Edits to a nanobody against an antitoxin domain from Ferrimonas marina

The target was the antitoxin Xre/MbcA/ParS-like toxin-binding domain-containing protein of Ferrimonas marina.

Target sequence: MGMAQQQAAVGVLERWGLPPAKAAEVSQGVAEGALGREQRAALILQIDSHLADLFENPDNRFGFMAMPNHNPFFEGRSPLSVISSGLDEDLEGVARRIATLAGQGSGLW

Starting nanobody, numbered sequentially rather than by an antibody scheme: QVQLQESGGGLVQAGGSLRLSCAASGSISSDVMWTWYRQAPGKQREWVATMIGERRIMYASSVEGRFTLSRDNAKNTVYLQMNSLKPEDTAVYYCNLLYRLEQYWGQGTQVTVSS

Backbone model:
Amino acid sequence: MGMAQQQAAVGVLERWGLPPAKAAEVSQGVAEGALGREQRAALILQIDSHLADLFENPDNRFGFMAMPNHNPFFEGRSPLSVISSGLDEDLEGVARRIATLAGQGSGLW
Amino acid sequence: QVQLQESGGGLVQAGGSLRLSCAASGSISSDVMWTWYRQAPGKQREWVATMIGERRIMYASSVEGRFTLSRDNAKNTVYLQMNSLKPEDTAVYYCNLLYRLEQYWGQGTQVTVSS
Repeated sequence: MGMAQQQAAVGVLERWGLPPAKAAEVSQGVAEGALGREQRAALILQIDSHLADLFENPDNRFGFMAMPNHNPFFEGRSPLSVISSGLDEDLEGVARRIATLAGQGSGLW
Repeated sequence: QVQLQESGGGLVQAGGSLRLSCAASGSISSDVMWTWYRQAPGKQREWVATMIGERRIMYASSVEGRFTLSRDNAKNTVYLQMNSLKPEDTAVYYCNLLYRLEQYWGQGTQVTVSS
């Protein structure tokens, strides 16, 4: 059950543009992180779900993460480059911002 | 390929109103993300408002209730109606469009609010 969700999250990361080895690495996160693999997978899939709600065109849905973002949190970095650190706070920060954009969270966009 | 043209900036007294326009040339669909940013001299670029397709409009807290984002799909144009303007709204306003794996910027339009 958790393995299928983790595999789906790696697939989403690849669809956003990460090479397979990097996608697996980012899905797992850094060793000292507090989030487990299942929690990280859920956040990655949540981001994809919110993007699917926002964009009907797959190019935008899957391309959004790879495009430079000039909102203050991103500072011109793509959301994908931010979460590629493997740090929990980066993944959580991106997930929170995308959820806010989609109208599902509270906080700053 | 898409080009953006902003217009509608100018000088206005505090409490006044302006309407900014951002017109896209070329063929685009309605599934786009329009964003207004602004930048005052010596400050970081600030997010103002975003519209995604026909589904989502969001405003920065500093402008909510005073600014309204709308669009005319027939003209490929987004509008930013700015009411109850304050001196702190003074900035160059930039239109940004995300469409089909591309990101486009306008040249900016100056808004100056005098006290």

Structures and binding changes came from a model's prediction of each variant's interface, not from measurement.

1. The edit M58I, in the binder's CDR2, was predicted to be deleterious, so the starting design remained the incumbent. Methionine had rested against target T100, L101 and W109. The variant could not be placed reliably on the target, but the shorter, β-branched isoleucine probably fitted this patch less well despite being hydrophobic.

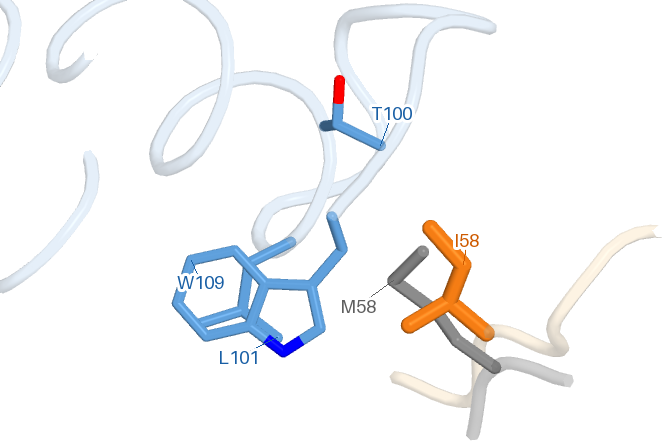
Binder edit M58I is shown with target T100, L101 and W109, the old side chain in gray, the new in orange and the target's residues in blue. Each close-up shows one of several predicted models, with close polar atoms joined by dashes; the discussion ignores those that don't recur across predictions.

2. With R56D, also in CDR2, computed binding went down sharply. Arginine had lain along target L54 and L101 and hydrogen-bonded to the backbone of A102. The new contacts were uncertain, but aspartate has neither the long aliphatic stem nor the hydrogen-bond donors that apparently suited this site.

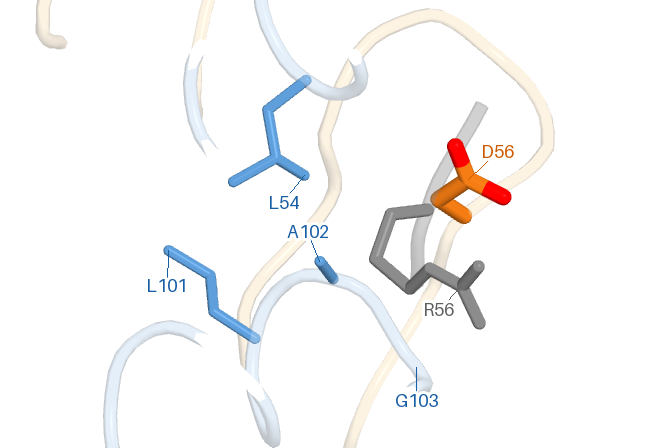
Binder edit R56D is shown with target L54, L101, A102 and G103.

3. The predicted effect of the CDR2 edit R55L was negative. Arginine had formed a salt bridge with target E56 and a hydrogen bond to the backbone of target D53. A leucine side chain can make neither, which may explain the decline, although no dependable arrangement of the complex emerged.

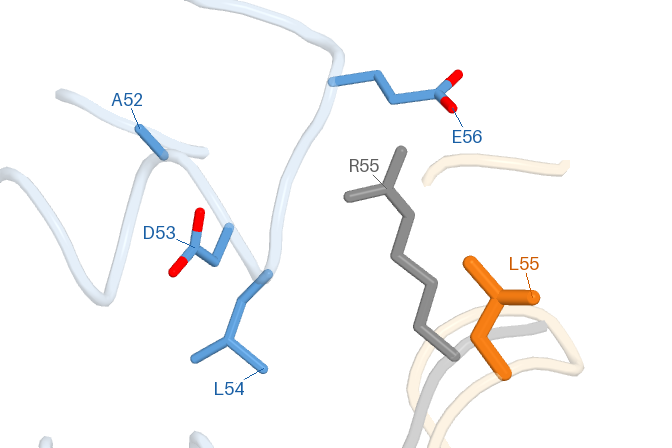
The R55L variant is laid onto the earlier design's pose beside target D53, L54 and E56.

4. Y99R, in CDR3, was predicted to be damaging. The tyrosine had only grazed target N60, and the variant's position on the target was unresolved, so the contacts did not explain the loss.

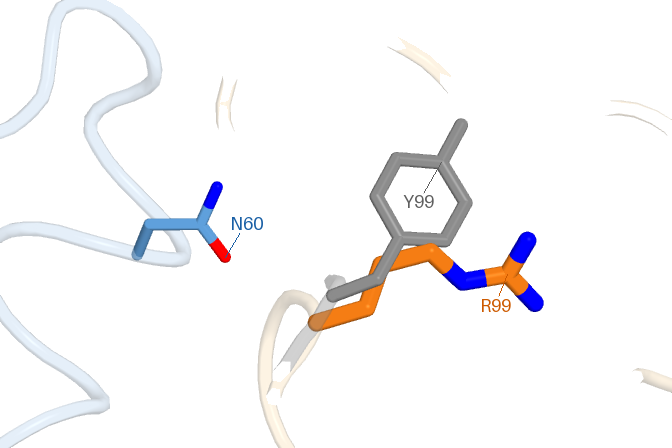
Binder edit Y99R is shown beside target N60.

5. Computed binding went down with I52M in CDR2. Isoleucine had nestled against a hydrophobic cluster of target L54, F55 and L101. No trustworthy model showed what methionine did there, but the cluster may have preferred a compact, branched side chain to a flexible one.

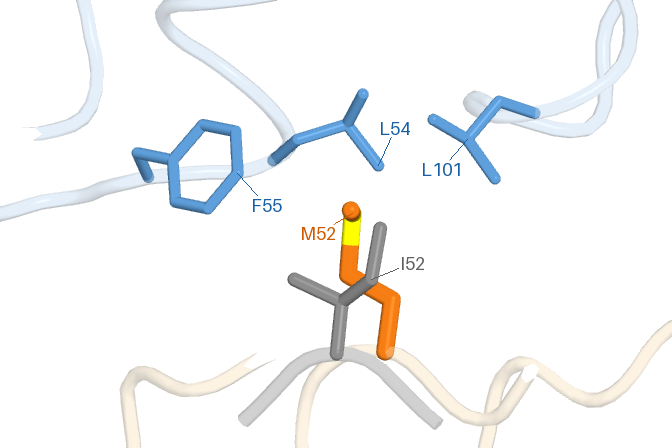
Binder edit I52M appears with target L54, F55 and L101.

6. The CDR3 edit L98D was predicted to be strongly deleterious. Leucine had covered target F64 and M67, and the variant had no well-defined binding mode. Burying a carboxylate against these nonpolar residues would presumably have stripped it of water without supplying a polar partner.

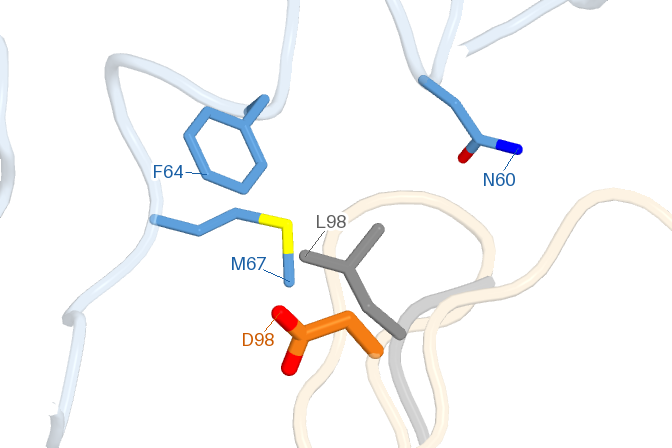
Binder edit L98D appears with target N60, F64 and M67.

7. D31T, in CDR1, had a large negative predicted effect. Aspartate had touched target F55 and E56 and hydrogen-bonded to the backbone of E56 and N57, while its own backbone bonded to target N60. The variant's geometry was uncertain, but a single hydroxyl was probably a poor substitute for the carboxylate's two accepting oxygens.

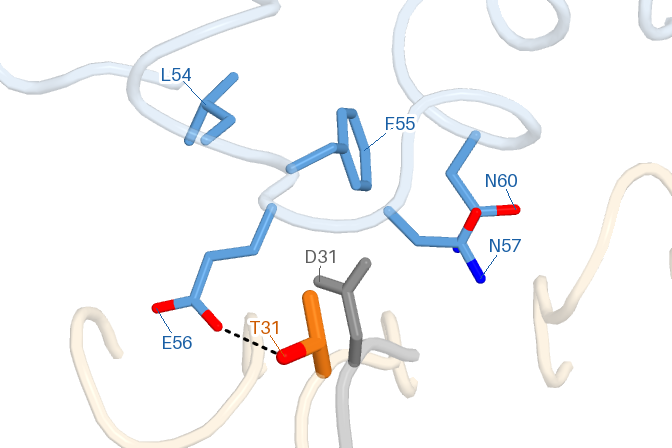
Binder edit D31T is shown with target F55, E56, N57 and N60.

8. R100G, in CDR3, was predicted to be highly advantageous, and this variant became the incumbent. Arginine had bonded to target N60 only through its own backbone, and glycine kept that bond. The neighbouring binder L101 lost its contact with target D59. These contacts did not account for the gain, though glycine may have relieved crowding or let the loop bend more comfortably.

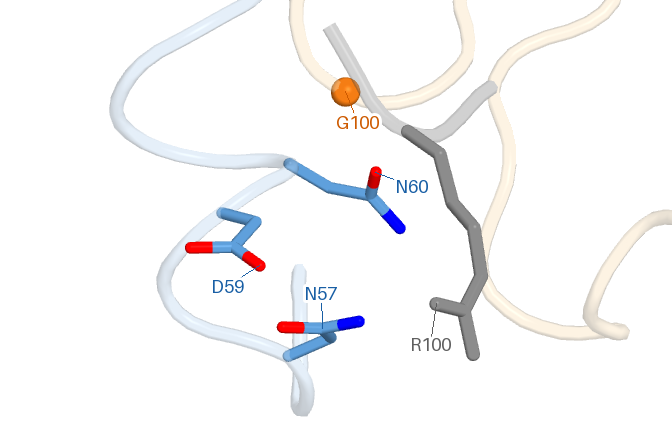
Binder edit R100G is shown with target N57, D59 and N60.

9. Against the new incumbent, Q103Y in CDR3 sent computed binding down steeply. Glutamine had hydrogen-bonded to target H70 and to the backbone of target P68. The variant could not be positioned with confidence, but a bulky, rigid ring seemed unlikely to reproduce the bonds of a slender amide.

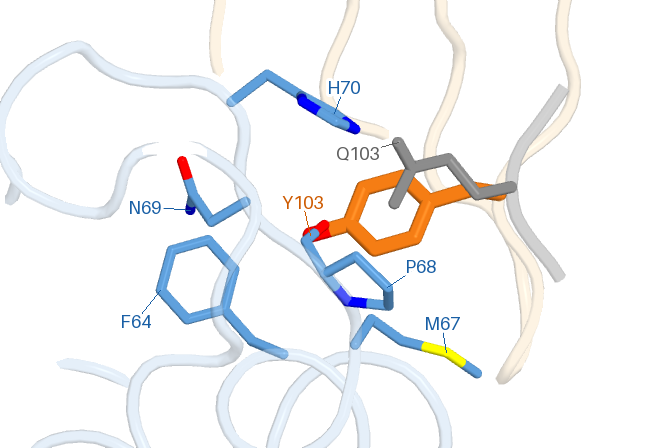
Binder edit Q103Y appears beside target M67, P68, N69 and H70.

10. The CDR1 edit M33R was predicted to be severely damaging. Methionine had lain against the rings of target F55 and F64, a favorable setting for its sulfur. Arginine's contacts remained unknown, but it probably brought charge and excess length into a nonpolar site.

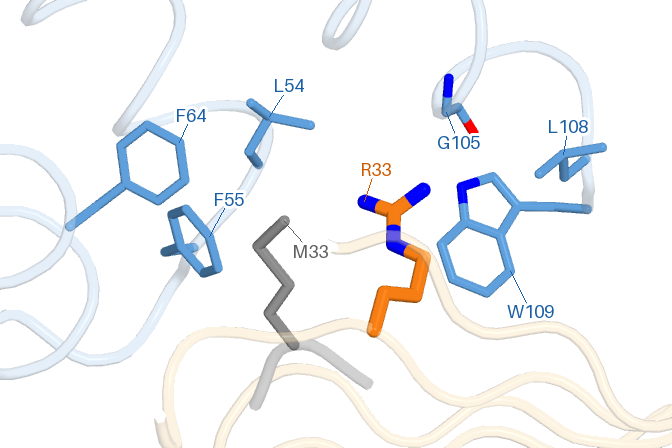
Binder edit M33R appears with target F55, F64 and W109.

11. G53R, in CDR2, was predicted to be neutral and was not carried forward. Glycine had made no consistent contact. Arginine hydrogen-bonded to the backbone of target D53 and L54, leaned on L54 and E56, and formed a salt bridge with E56. The cost of ordering and desolvating a long side chain may have cancelled the value of these additions.

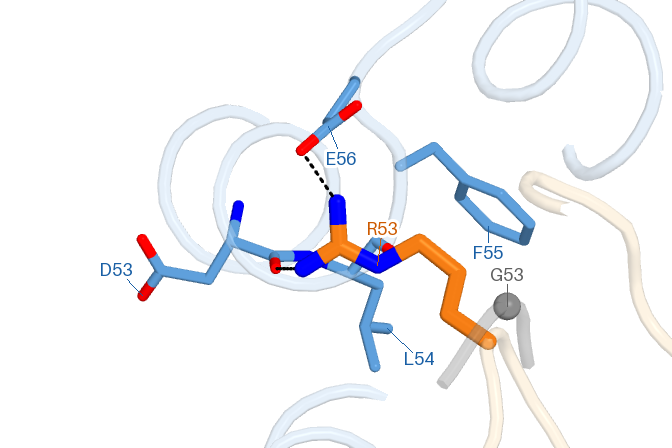
Binder edit G53R is shown with target D53, L54, F55 and E56.

12. For M58R in CDR2, the predicted effect was strongly negative. Arginine still touched target L101 and gained a hydrogen bond to the backbone of target T100, but it gave up methionine's packing against T100 and W109. Binder R56 also lost its packing against target L101 and its bonds to the backbone of T100 and L101, perhaps because the two arginines competed. Together with M58I, this suggested that the position needed a side chain both flexible and nonpolar.

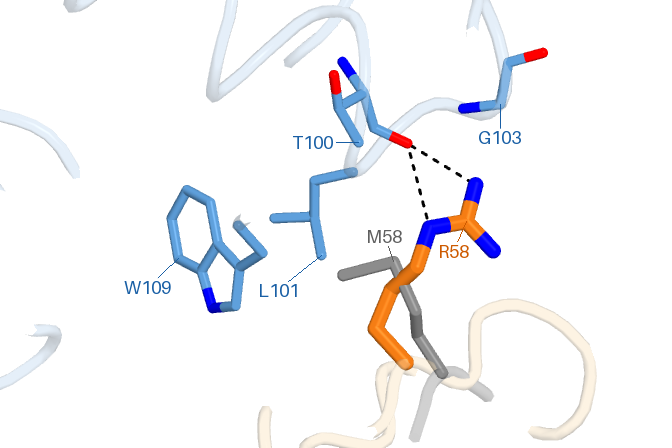
Binder edit M58R is shown with target T100, L101, G103 and W109.

13. Computed binding went far down with D31Y in CDR1. In the incumbent, aspartate touched target F55 and bonded to the backbone of E56 and N57. No reliable complex was obtained, but tyrosine was probably too large to make those close-range bonds.

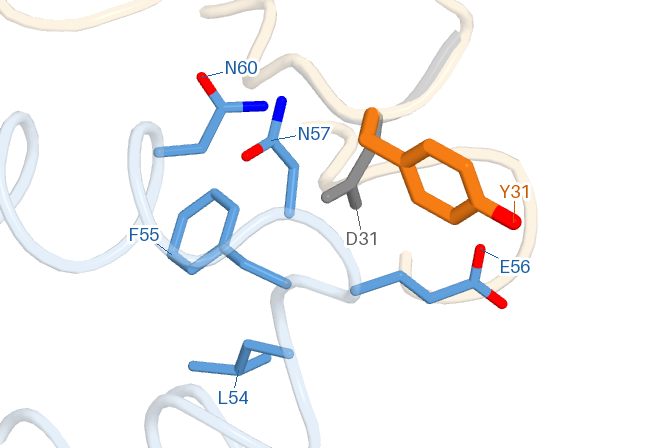
The D31Y variant is laid onto the earlier design's pose beside target F55, E56, N57 and N60.

14. L98I, in CDR3, was predicted to be deleterious. Leucine had reached target G63, F64 and M67, whereas isoleucine kept only M67, and binder L101 lost contact with target F62. Branching nearer the backbone apparently spoiled the fit. Alongside the larger loss from L98D, this implied that both hydrophobicity and shape mattered.

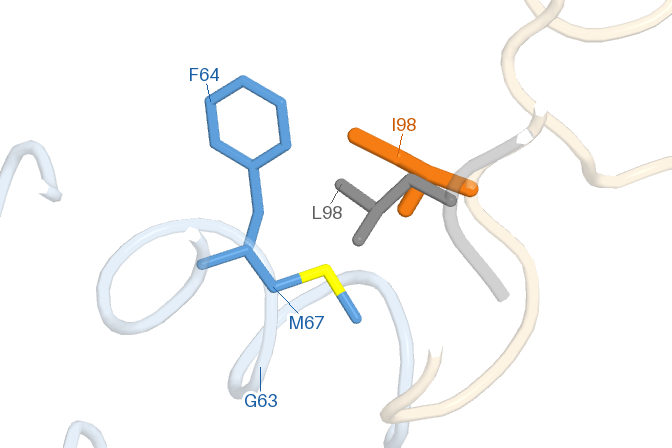
Binder edit L98I appears with target G63, F64 and M67.

15. The CDR1 edit D31L was predicted to be very damaging. Leucine resembles aspartate in outline, but its side chain cannot hydrogen-bond to the backbone of target E56 and N57. Although this variant's placement was also unsettled, the losses with threonine, tyrosine and leucine all pointed to a need for the carboxylate.

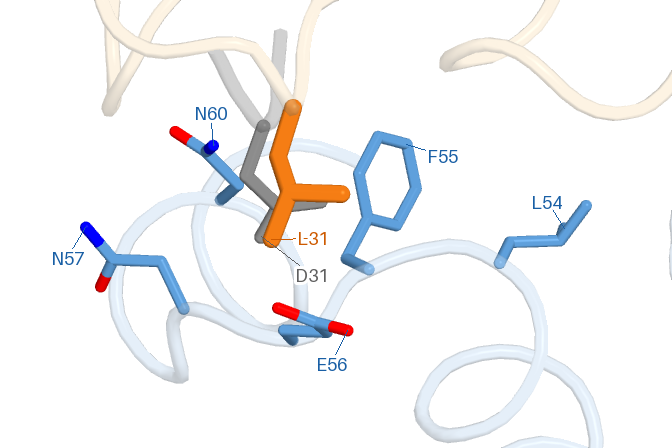
Binder edit D31L appears with target F55, E56, N57 and N60.

16. With L101R in the binder's CDR3, computed binding went up greatly, and the variant became the incumbent. Leucine had touched target F62. Arginine preserved that contact and also lay against target D59, forming a salt bridge with it. The gain plausibly came from one side chain that could both cover an aromatic ring and pair with a nearby acid.

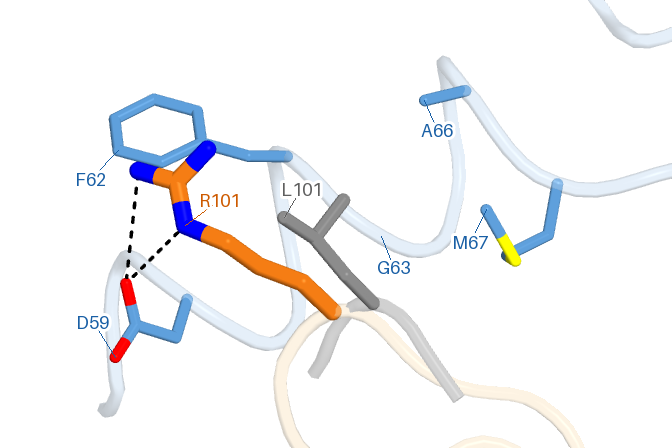
Binder edit L101R is shown with target D59, F62 and G63.

The best design carried R100G and L101R, and its predicted binding was far better than that of the starting nanobody, with a confidently modelled interface.

Final sequence: QVQLQESGGGLVQAGGSLRLSCAASGSISSDVMWTWYRQAPGKQREWVATMIGERRIMYASSVEGRFTLSRDNAKNTVYLQMNSLKPEDTAVYYCNLLYGREQYWGQGTQVTVSS

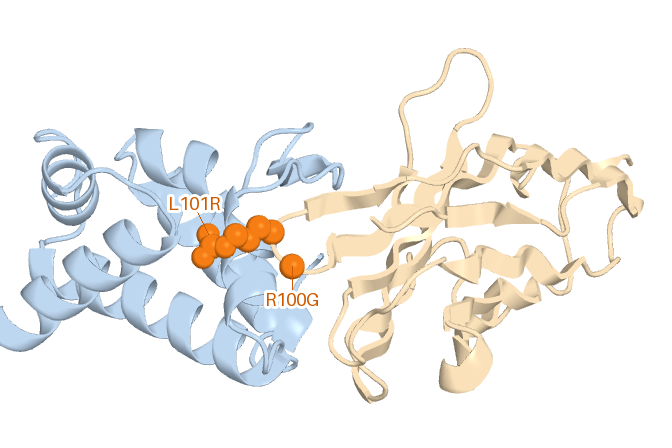
The whole final complex is shown with the target in pale blue, the binder in pale orange and the R100G and L101R positions as orange spheres.

For this target, the predictions favored a closely fitted nonpolar core: binder M33 against target F55 and F64, branched I52 against target L54, F55 and L101, flexible M58 against target L101 and W109, and L98 against target G63, F64 and M67. The binder's framework aromatics, never edited, added contacts, with Y37 and W105 at target H70 and W47 at target N71 and W109.

Around that core, they favored polar side chains able to bond to the target's backbone: aspartate at binder position 31, arginine at 56 and glutamine at 103. Arginine was also preferred to leucine at 55, although it was not among the final contacts. In CDR3, the preferred pair was glycine at 100, with its backbone bond to target N60, and arginine at 101, facing target D59 and F62. The predictions argued against putting charge in the core, swapping hydrophobic shapes at 52, 58 or 98, replacing the backbone-binding side chains, or exchanging binder Y99 for arginine.